# Nineteen variants of a nanobody against MoaD

A single phenylalanine on a strand gives this site its character: a flat, greasy, aromatic patch with lysines close by. The target is the molybdopterin synthase subunit MoaD from Ekhidna, a small protein whose family carries sulfur on a C-terminal double glycine during molybdenum cofactor synthesis. The binder is a nanobody that meets it with three loops, CDR1, CDR2 and CDR3. Both chains are numbered sequentially as shown.

Target, MoaD: MIVVKAFGHVKEVLGSELEVNRELIDVKSLRDYLGNEYPTIVWSTVAIAVNKKYVQDPDPISPGDEIALIPPVSGG

Starting binder: EVQLVESGGGLVQAGGSLRLSCAASGSNIIPIIMRWYRQAPGKQRELVASIDDGGNTYYVDSVKGRFTISRDNAENTLYLQMNSLKPEDTAVYYCWDLILGESISEYWGQGTQVTVSS

A model of the two together, with the target as the first chain:
Amino acid sequence: MIVVKAFGHVKEVLGSELEVNRELIDVKSLRDYLGNEYPTIVWSTVAIAVNKKYVQDPDPISPGDEIALIPPVSGG
Amino acid sequence: EVQLVESGGGLVQAGGSLRLSCAASGSNIIPIIMRWYRQAPGKQRELVASIDDGGNTYYVDSVKGRFTISRDNAENTLYLQMNSLKPEDTAVYYCWDLILGESISEYWGQGTQVTVSS
Repeated sequence: MIVVKAFGHVKEVLGSELEVNRELIDVKSLRDYLGNEYPTIVWSTVAIAVNKKYVQDPDPISPGDEIALIPPVSGG
Repeated sequence: EVQLVESGGGLVQAGGSLRLSCAASGSNIIPIIMRWYRQAPGKQRELVASIDDGGNTYYVDSVKGRFTISRDNAENTLYLQMNSLKPEDTAVYYCWDLILGESISEYWGQGTQVTVSS
């Protein structure tokens, strides 16, 4: 289980915290999951931080990681 | 705990200028995104301007060319220079910061009133 924190306009769609009960092994799998579940957000514009560091799609994620969805400067 | 304190609001005639400040208190904090929002009576709160930790900025169309957002990283302080003010700019202005501390968290100020008379 992974808990994802959301901010700005992303929070308005997902809520402040979202529990993801999926086996997600990397950031790409998380971004794909979120894109399928929340298609109104342009997920390519949302930065992802894992344990306070910006990450890229190939980077791994593990249970217990702190994951944050950081909205773009340009849109809310 | 982080606290945001806005200042610089007030009453100004149309065409005038004000500079808003928002100071973030706290040690070992790194603001990631800092924004100004405003809320006019009877309206929803709206984004006015935004600046990220790389200096990239965004402005809503109604304030472009008149407002300038900036930040002082040494003082963790956000500014909004408001020029050519219009009565339509009358609102309570709020700062919003996304801050890296023990975790990544968002914070709101209590707001500062800006009133632009004709």

The phenylalanine is the target's F7. In the starting model, the binder's L98 and I104 lie against it, and E106 does too while forming a salt bridge with the target's K11. The target's I70 and P71 extend the greasy surface toward CDR1, where the binder's I33 covers them. Further along, the target's tail runs from P72 to G76. There the side chains of the binder's R35 and S50 hydrogen-bond to target backbone, and Y58 rests on V73 and S74. The target's K52 meets L100, G101 and E102 of CDR3.

Structures and binding changes alike are computed here; no measurement has confirmed them. Each variant is compared with the incumbent, the best design so far, and replaces it only if predicted to bind better.

## 1. I to R at position 104

**Problem.** Quick question: does I to R at position 104, in CDR3, make the binder bind the target better?

**Solution.** No, it is predicted to bind far worse, and the starting design remains the incumbent. I104 lies against the target's F7, and its backbone hydrogen-bonds to K5. The model cannot place R104 reliably, so its new contacts are unknown. A likely reason is charge: arginine brings a positive group to a greasy spot beside a lysine.

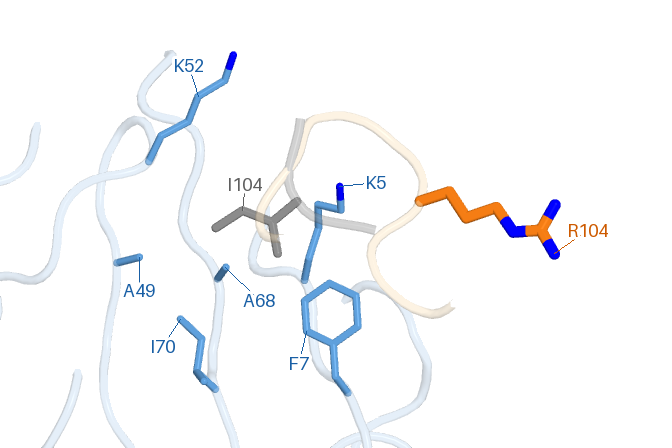
I to R at position 104, the variant laid onto the earlier design's pose, with the old side chain in gray, the new one in orange and the target's residues, among them K5, F7 and I70, in blue. In every panel, a dashed line is a polar contact in that particular model; the description keeps to bonds found in a majority of the models.

## 2. I to L at position 104

**Problem.** I'm deciding whether to order the variant with I to L at position 104. Is it expected to bind better or worse than the incumbent?

**Solution.** Worse; predicted binding drops, though less drastically than the label "far worse" would imply. The incumbent stays. I104 offers F7 a greasy side chain and K5 a backbone hydrogen bond, while L104 has no dependable placement. Leucine is just as greasy and uncharged, so polarity cannot be the reason. The different branching of the side chain may matter, but the contacts do not settle it.

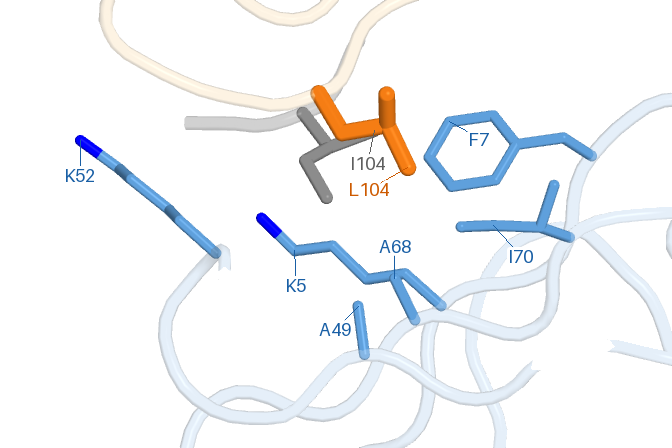
I to L at position 104, with the target's K5, F7, A68 and I70 among the residues drawn.

## 3. W to M at position 96

**Problem.** Does W to M at position 96, in CDR3, bring about stronger binding than that of the incumbent?

**Solution.** No, binding is predicted to weaken greatly, and the incumbent is kept. W96 makes only light contact with the target's F7 and G8, and M96 cannot be positioned with confidence. Such a small contact does not explain so large a loss. Methionine does give up a broad aromatic ring, which may do more here than the contacts reveal.

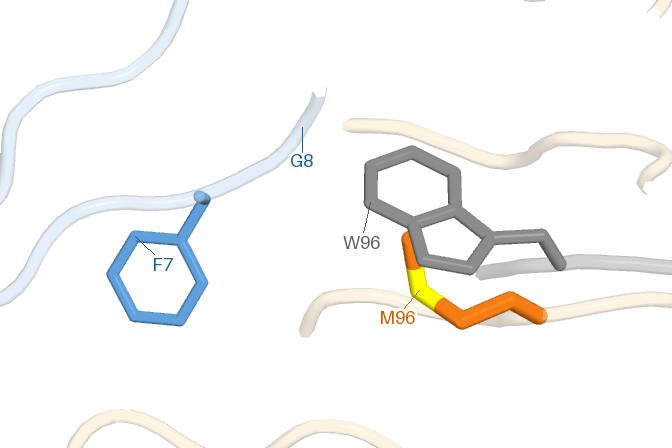
W to M at position 96, with the target's F7 and G8.

## 4. I to S at position 33

**Problem.** Determine whether binding rises after I to S at position 33, in CDR1.

**Solution.** No, it is predicted to fall, and far. The incumbent is unchanged. I33 covers the target's I70 and P71, both nonpolar; the placement of S33 is too uncertain to read. Serine is small and polar, so it probably leaves that greasy surface poorly covered.

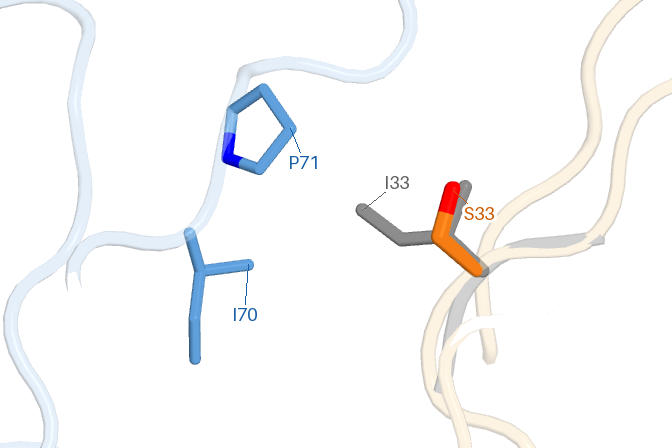
I to S at position 33, the variant laid onto the earlier design's pose, with the target's I70 and P71.

## 5. Y to M at position 58 and L to M at position 98

**Problem.** Quick question: does pairing Y to M at position 58, in CDR2, with L to M at position 98, in CDR3, make the binder bind better?

**Solution.** No, the pair is predicted to bind far worse, so the incumbent holds. Y58 rests on the target's V73 and S74, and L98 on F7 and I70. Neither methionine gets a trustworthy position. One mutation removes an aromatic ring and the other swaps one greasy chain for a more flexible one, but the pair cannot show which does the harm.

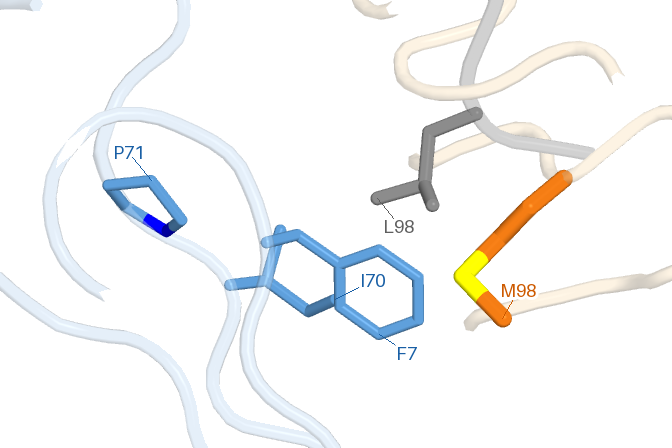
L to M at position 98, with the target's F7, I70 and P71.

## 6. L to I at position 98 and S to E at position 105

**Problem.** I'm deciding whether to order the variant with L to I at position 98 and S to E at position 105, both in CDR3. Is it expected to be better or worse than the incumbent?

**Solution.** Better; predicted binding improves, and this variant becomes the incumbent. L98 touches the target's F7 and I70, and I98 keeps both while adding P71. S105 only grazes K5 and F7, whereas E105 forms a salt bridge with K5. Opposite charges plausibly help, as may the wider greasy contact, but the pair does not divide the credit.

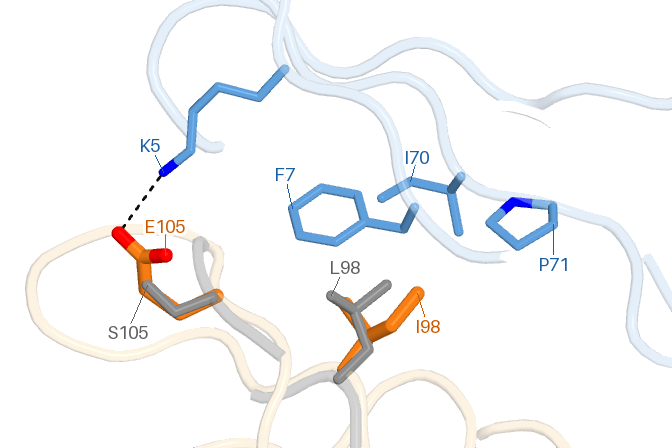
L to I at position 98 and S to E at position 105, with the target's K5, F7, I70 and P71.

## 7. I to P at position 51 and Y to F at position 58

**Problem.** Does combining I to P at position 51 with Y to F at position 58, both in CDR2, bring about stronger binding than that of the incumbent?

**Solution.** No, binding is predicted to weaken severely, and the incumbent from trial 6 stays. I51 has only a slight contact with the target's V73, while Y58 rests on V73 and S74. Neither new residue is placed reliably. Proline restricts the backbone, which could disturb the loop, but this pair alone cannot separate the two mutations.

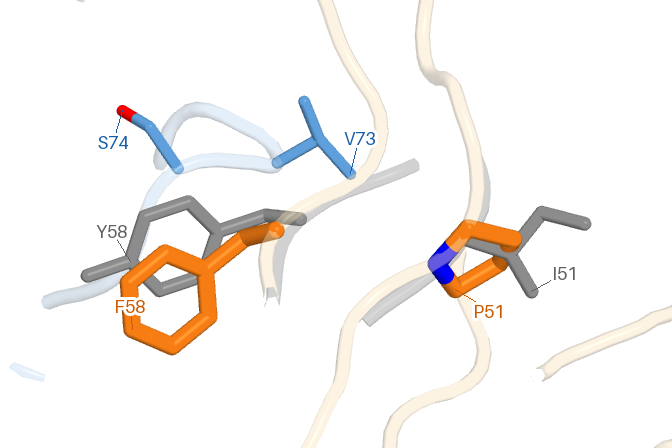
Y to F at position 58 and I to P at position 51, the variant laid onto the earlier design's pose, with the target's V73 and S74.

## 8. I to V at position 32 and L to R at position 100

**Problem.** Determine whether binding rises after I to V at position 32, in CDR1, together with L to R at position 100, in CDR3.

**Solution.** No, it is predicted to fall a long way. The incumbent remains. I32 lightly meets the target's Y54 and I70, and L100 lies along K52. The model offers no dependable position for V32 or R100. Arginine and K52 are both positive, so repulsion is a reasonable suspicion, though the valine's share is unknown.

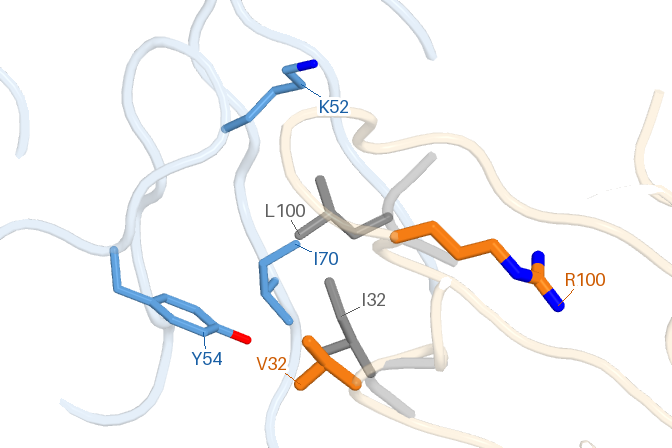
I to V at position 32 and L to R at position 100, the variant laid onto the earlier design's pose, with the target's K52, Y54 and I70.

## 9. S to V at position 50 and I to M at position 98

**Problem.** Quick question: does S to V at position 50, in CDR2, with I to M at position 98, in CDR3, make the binder bind better?

**Solution.** No, it is predicted to bind far worse, and the incumbent is retained. S50 rests against the target's V73 and its side chain hydrogen-bonds to that residue's backbone; I98 covers F7, I70 and P71. Both replacements lack a reliable placement. Valine cannot make the side-chain hydrogen bond, which may contribute, but the effects of the two mutations stay entangled.

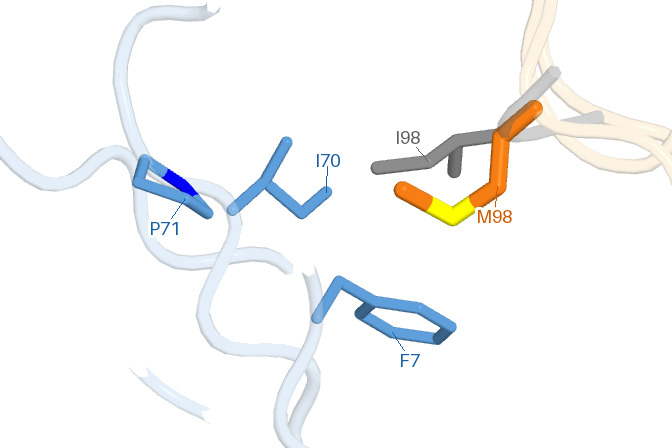
I to M at position 98, with the target's F7, I70 and P71.

## 10. I to L at position 33

**Problem.** I'm deciding whether to order the variant with I to L at position 33, in CDR1. Is it expected to be better or worse than the incumbent?

**Solution.** Better; predicted binding improves, and L33 is carried forward in the new incumbent. I33 covers the target's I70 and P71, while L33 keeps P71 and reaches V73 instead of I70. The side chain stays greasy against a nonpolar surface, and the shift toward V73 may account for the gain.

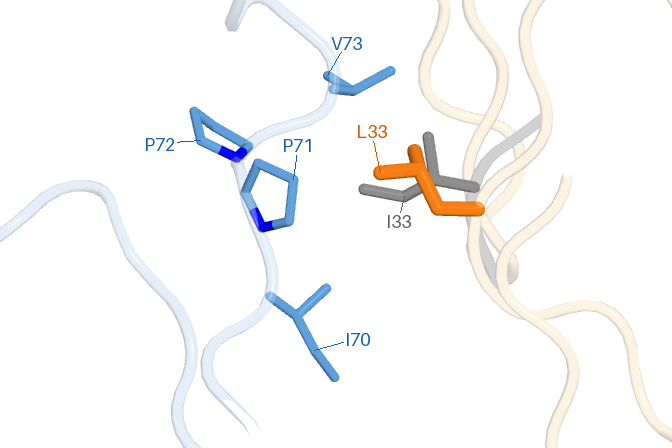
I to L at position 33, with the target's I70, P71, P72 and V73.

## 11. G to K at position 54 and Y to F at position 58

**Problem.** Does G to K at position 54 with Y to F at position 58, both in CDR2, bring about stronger binding than that of the incumbent?

**Solution.** No; predicted binding matches the incumbent, which stays in place. Position 54 has no steady target contact as glycine or as lysine. F58 rests on the target's V73 and S74 just as Y58 does. The aromatic ring is kept, which fits the level result.

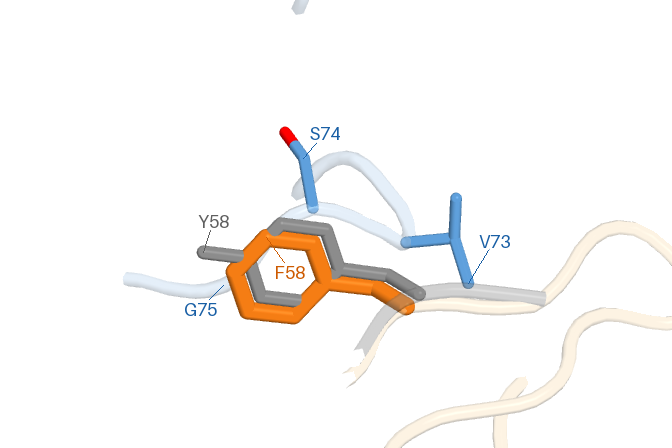
Y to F at position 58, with the target's V73, S74 and G75.

## 12. I to L at position 98

**Problem.** Determine whether binding rises after I to L at position 98, in CDR3, which restores the starting residue there.

**Solution.** No, it is predicted to fall sharply, and the incumbent keeps I98. In this incumbent I98 touches the target's F7 and P71; L98 holds F7 but trades P71 for I70. Both residues are greasy and similar in size, so the contacts do not explain so large a drop. The result does isolate a predicted preference for isoleucine over leucine.

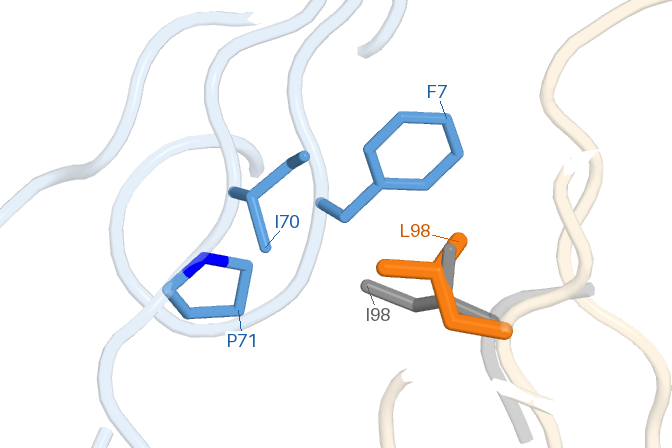
I to L at position 98, with the target's F7, I70 and P71.

## 13. I to L at position 98 and E to G at position 105

**Problem.** Quick question: does I to L at position 98 with E to G at position 105, both in CDR3, make the binder bind better?

**Solution.** No, it is predicted to bind worse, so the incumbent stands. L98 again exchanges the target's P71 for I70. E105 has a salt bridge with K5, and G105, lacking a side chain, only brushes F7. The backbone hydrogen bond from I104 to K5 also goes, while D53 gains a hydrogen bond to Y54. Losing the charge pair may hurt, but I98L is costly by itself, so the glycine's part is unclear.

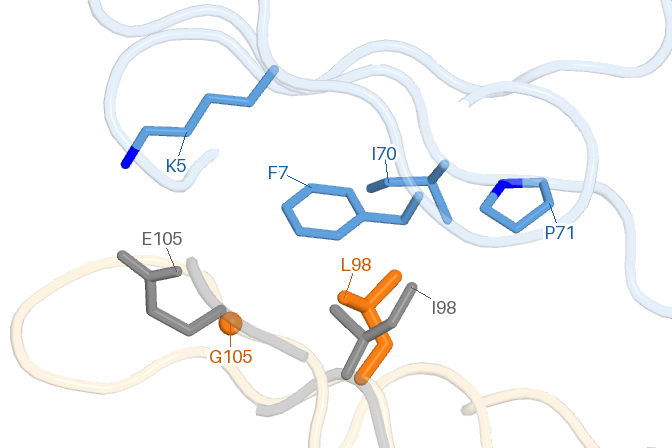
I to L at position 98 and E to G at position 105, with the target's K5, F7, I70 and P71.

## 14. S to G at position 50 and S to T at position 103

**Problem.** I'm deciding whether to order the variant with S to G at position 50, in CDR2, and S to T at position 103, in CDR3. Is it expected to be better or worse than the incumbent?

**Solution.** Neither; it is predicted to be about the same, and the incumbent stays. S50 hydrogen-bonds to the target's V73 backbone, and G50, with no side chain to do so, only skims V73. Meanwhile T103 settles against E66, where S103 just brushes K5 and K52, and D53 gains a hydrogen bond to Y54. These gains may offset the loss.

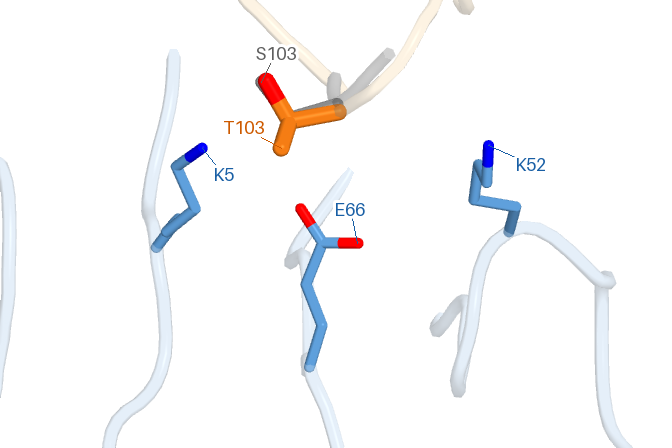
S to T at position 103, with the target's K5, K52 and E66.

## 15. Y to F at position 58

**Problem.** Does Y to F at position 58, in CDR2, bring about stronger binding than that of the incumbent when made alone?

**Solution.** No; predicted binding matches the incumbent, which is kept. Both Y58 and F58 rest on the target's V73 and S74, and I98 additionally touches I70. The ring seems to matter more than the hydroxyl. This also casts suspicion on P51 in trial 7, although that variant was built on an earlier incumbent.

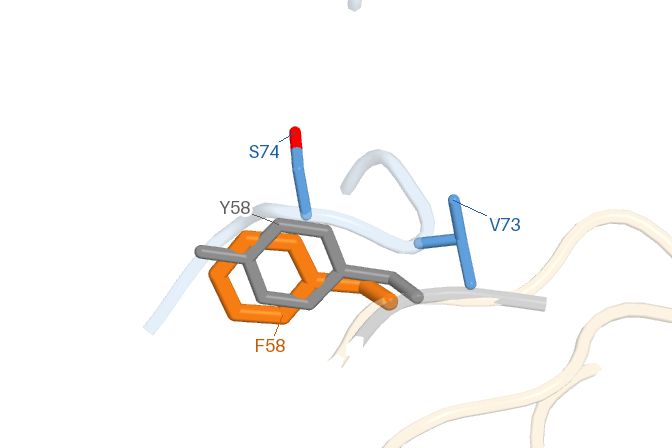
Y to F at position 58, with the target's V73 and S74.

## 16. D to M at position 52 and G to N at position 101

**Problem.** Determine whether binding rises after D to M at position 52, in CDR2, with G to N at position 101, in CDR3.

**Solution.** No, it is predicted to fall heavily. The incumbent is unchanged. D52 lies against the target's V73, and the backbone of G101 hydrogen-bonds to K52. Neither M52 nor N101 can be located with confidence. Asparagine adds a side chain where glycine has none, which might crowd the loop, but the pair leaves the cause open.

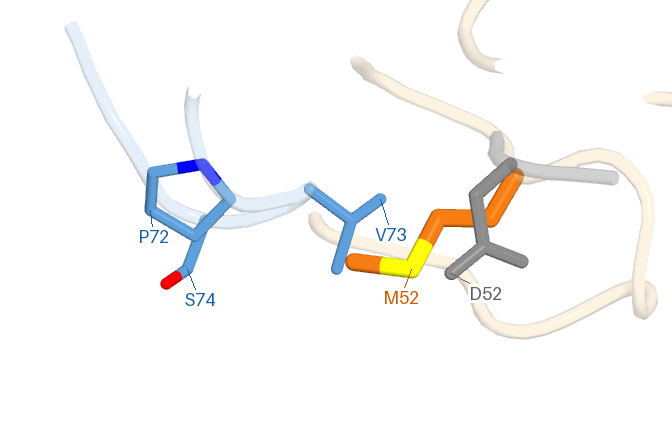
D to M at position 52, the variant laid onto the earlier design's pose, with the target's P72, V73 and S74.

## 17. I to L at position 32 and E to D at position 102

**Problem.** Quick question: does I to L at position 32, in CDR1, with E to D at position 102, in CDR3, make the binder bind better?

**Solution.** Yes, predicted binding goes up, and both mutations enter the new incumbent. I32 lies on the target's I70, while L32 only lightly meets Y54 and I70. D102 keeps the backbone hydrogen bond to K52 that E102 makes. Elsewhere, R35 gains a hydrogen bond to the backbone of G75, and G101 loses its own to K52. The added R35 bond may help, but the contacts are mixed and the credit stays shared.

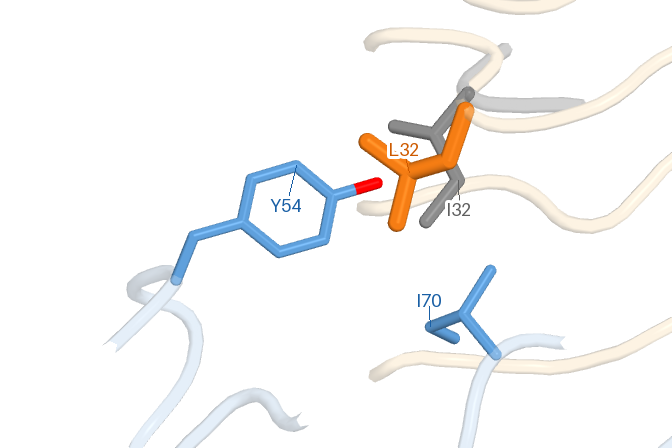
I to L at position 32, with the target's Y54 and I70.

## 18. L to E at position 32 and S to T at position 103

**Problem.** I'm deciding whether to order the variant with L to E at position 32, in CDR1, and S to T at position 103, in CDR3. Is it expected to be better or worse than the incumbent?

**Solution.** Worse; predicted binding drops steeply, and the incumbent stays. L32 lightly meets the target's Y54 and I70, and S103 grazes K5 and K52. Neither new side chain has a dependable position. Glutamate puts a charge near greasy I70, making it the likelier culprit, since T103 appears in a level variant in trial 14. That remains an inference, not an isolated result.

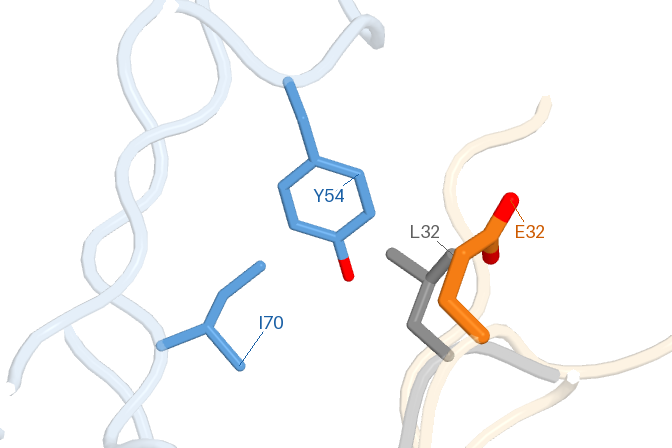
L to E at position 32, with the target's Y54 and I70.

## 19. L to M at position 33 and S to F at position 103

**Problem.** Does L to M at position 33, in CDR1, with S to F at position 103, in CDR3, bring about stronger binding than that of the incumbent?

**Solution.** No; predicted binding matches the incumbent, which is kept. L33 covers the target's P71 and V73, and M33 covers P72 and V73, so a greasy chain still lies on the tail. F103 adds only a light touch on E66 to those on K5 and K52, and G101 regains its backbone hydrogen bond to K52. The similar contacts fit the level result.

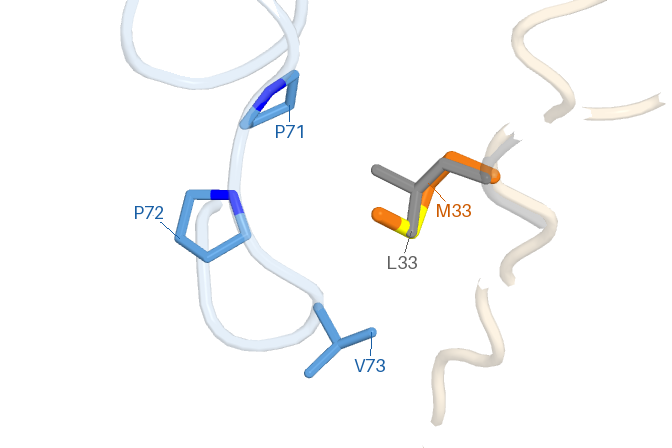
L to M at position 33, with the target's P71, P72 and V73.

## The final design

The variant from trial 17 is the overall best, predicted to bind far better than the start. It carries I32L, I33L, L98I, E102D and S105E, and its modelled interface is held with moderate confidence.

Final binder: EVQLVESGGGLVQAGGSLRLSCAASGSNIIPLLMRWYRQAPGKQRELVASIDDGGNTYYVDSVKGRFTISRDNAENTLYLQMNSLKPEDTAVYYCWDIILGDSIEEYWGQGTQVTVSS

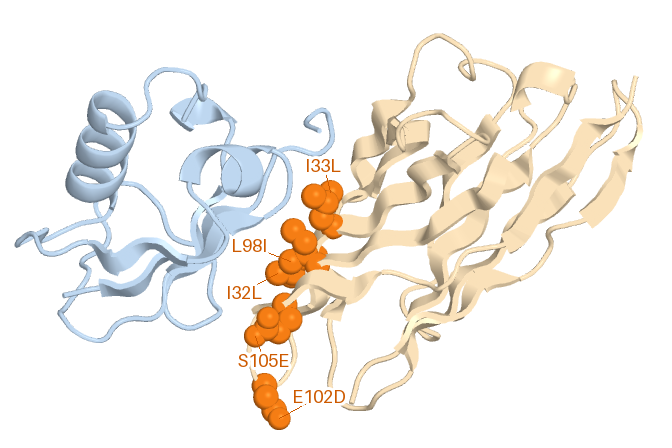
The whole final complex, with the target in pale blue, the binder in pale orange and the side chains that differ from the start as orange spheres.

## What this target wants from a binder

Around the target's F7, I70 and P71, the predictions favor greasy side chains of particular shape. Isoleucine at 98 is preferred to leucine, and isoleucine at 104 to leucine or arginine. Methionine at 98 appears only in pairs that fare badly. W96 is best left alone, even though its contacts look modest.

At position 33, leucine is favored over isoleucine, serine does badly, and methionine is level when paired with F103. Position 32 accepts leucine alongside D102; a charge there looks risky, though it was tried only with a second mutation.

Along the tail, position 58 wants an aromatic ring, and tyrosine and phenylalanine serve equally. R35 reaches the backbone of P72, G75 and G76 and is never varied, so its importance is inferred from contacts alone. S50 makes a hydrogen bond to V73, yet glycine is tolerated in one pair.

The target's lysines invite negative charge. E105 faces K5 and E106 faces K11, though E105's own benefit is never isolated and E106 is never tested. Near K5 and K52, added positive charge is best avoided: R104 fares very badly alone, and R100 does so in a pair. Proline at 51 also looks unwise, with the same caution about paired mutations.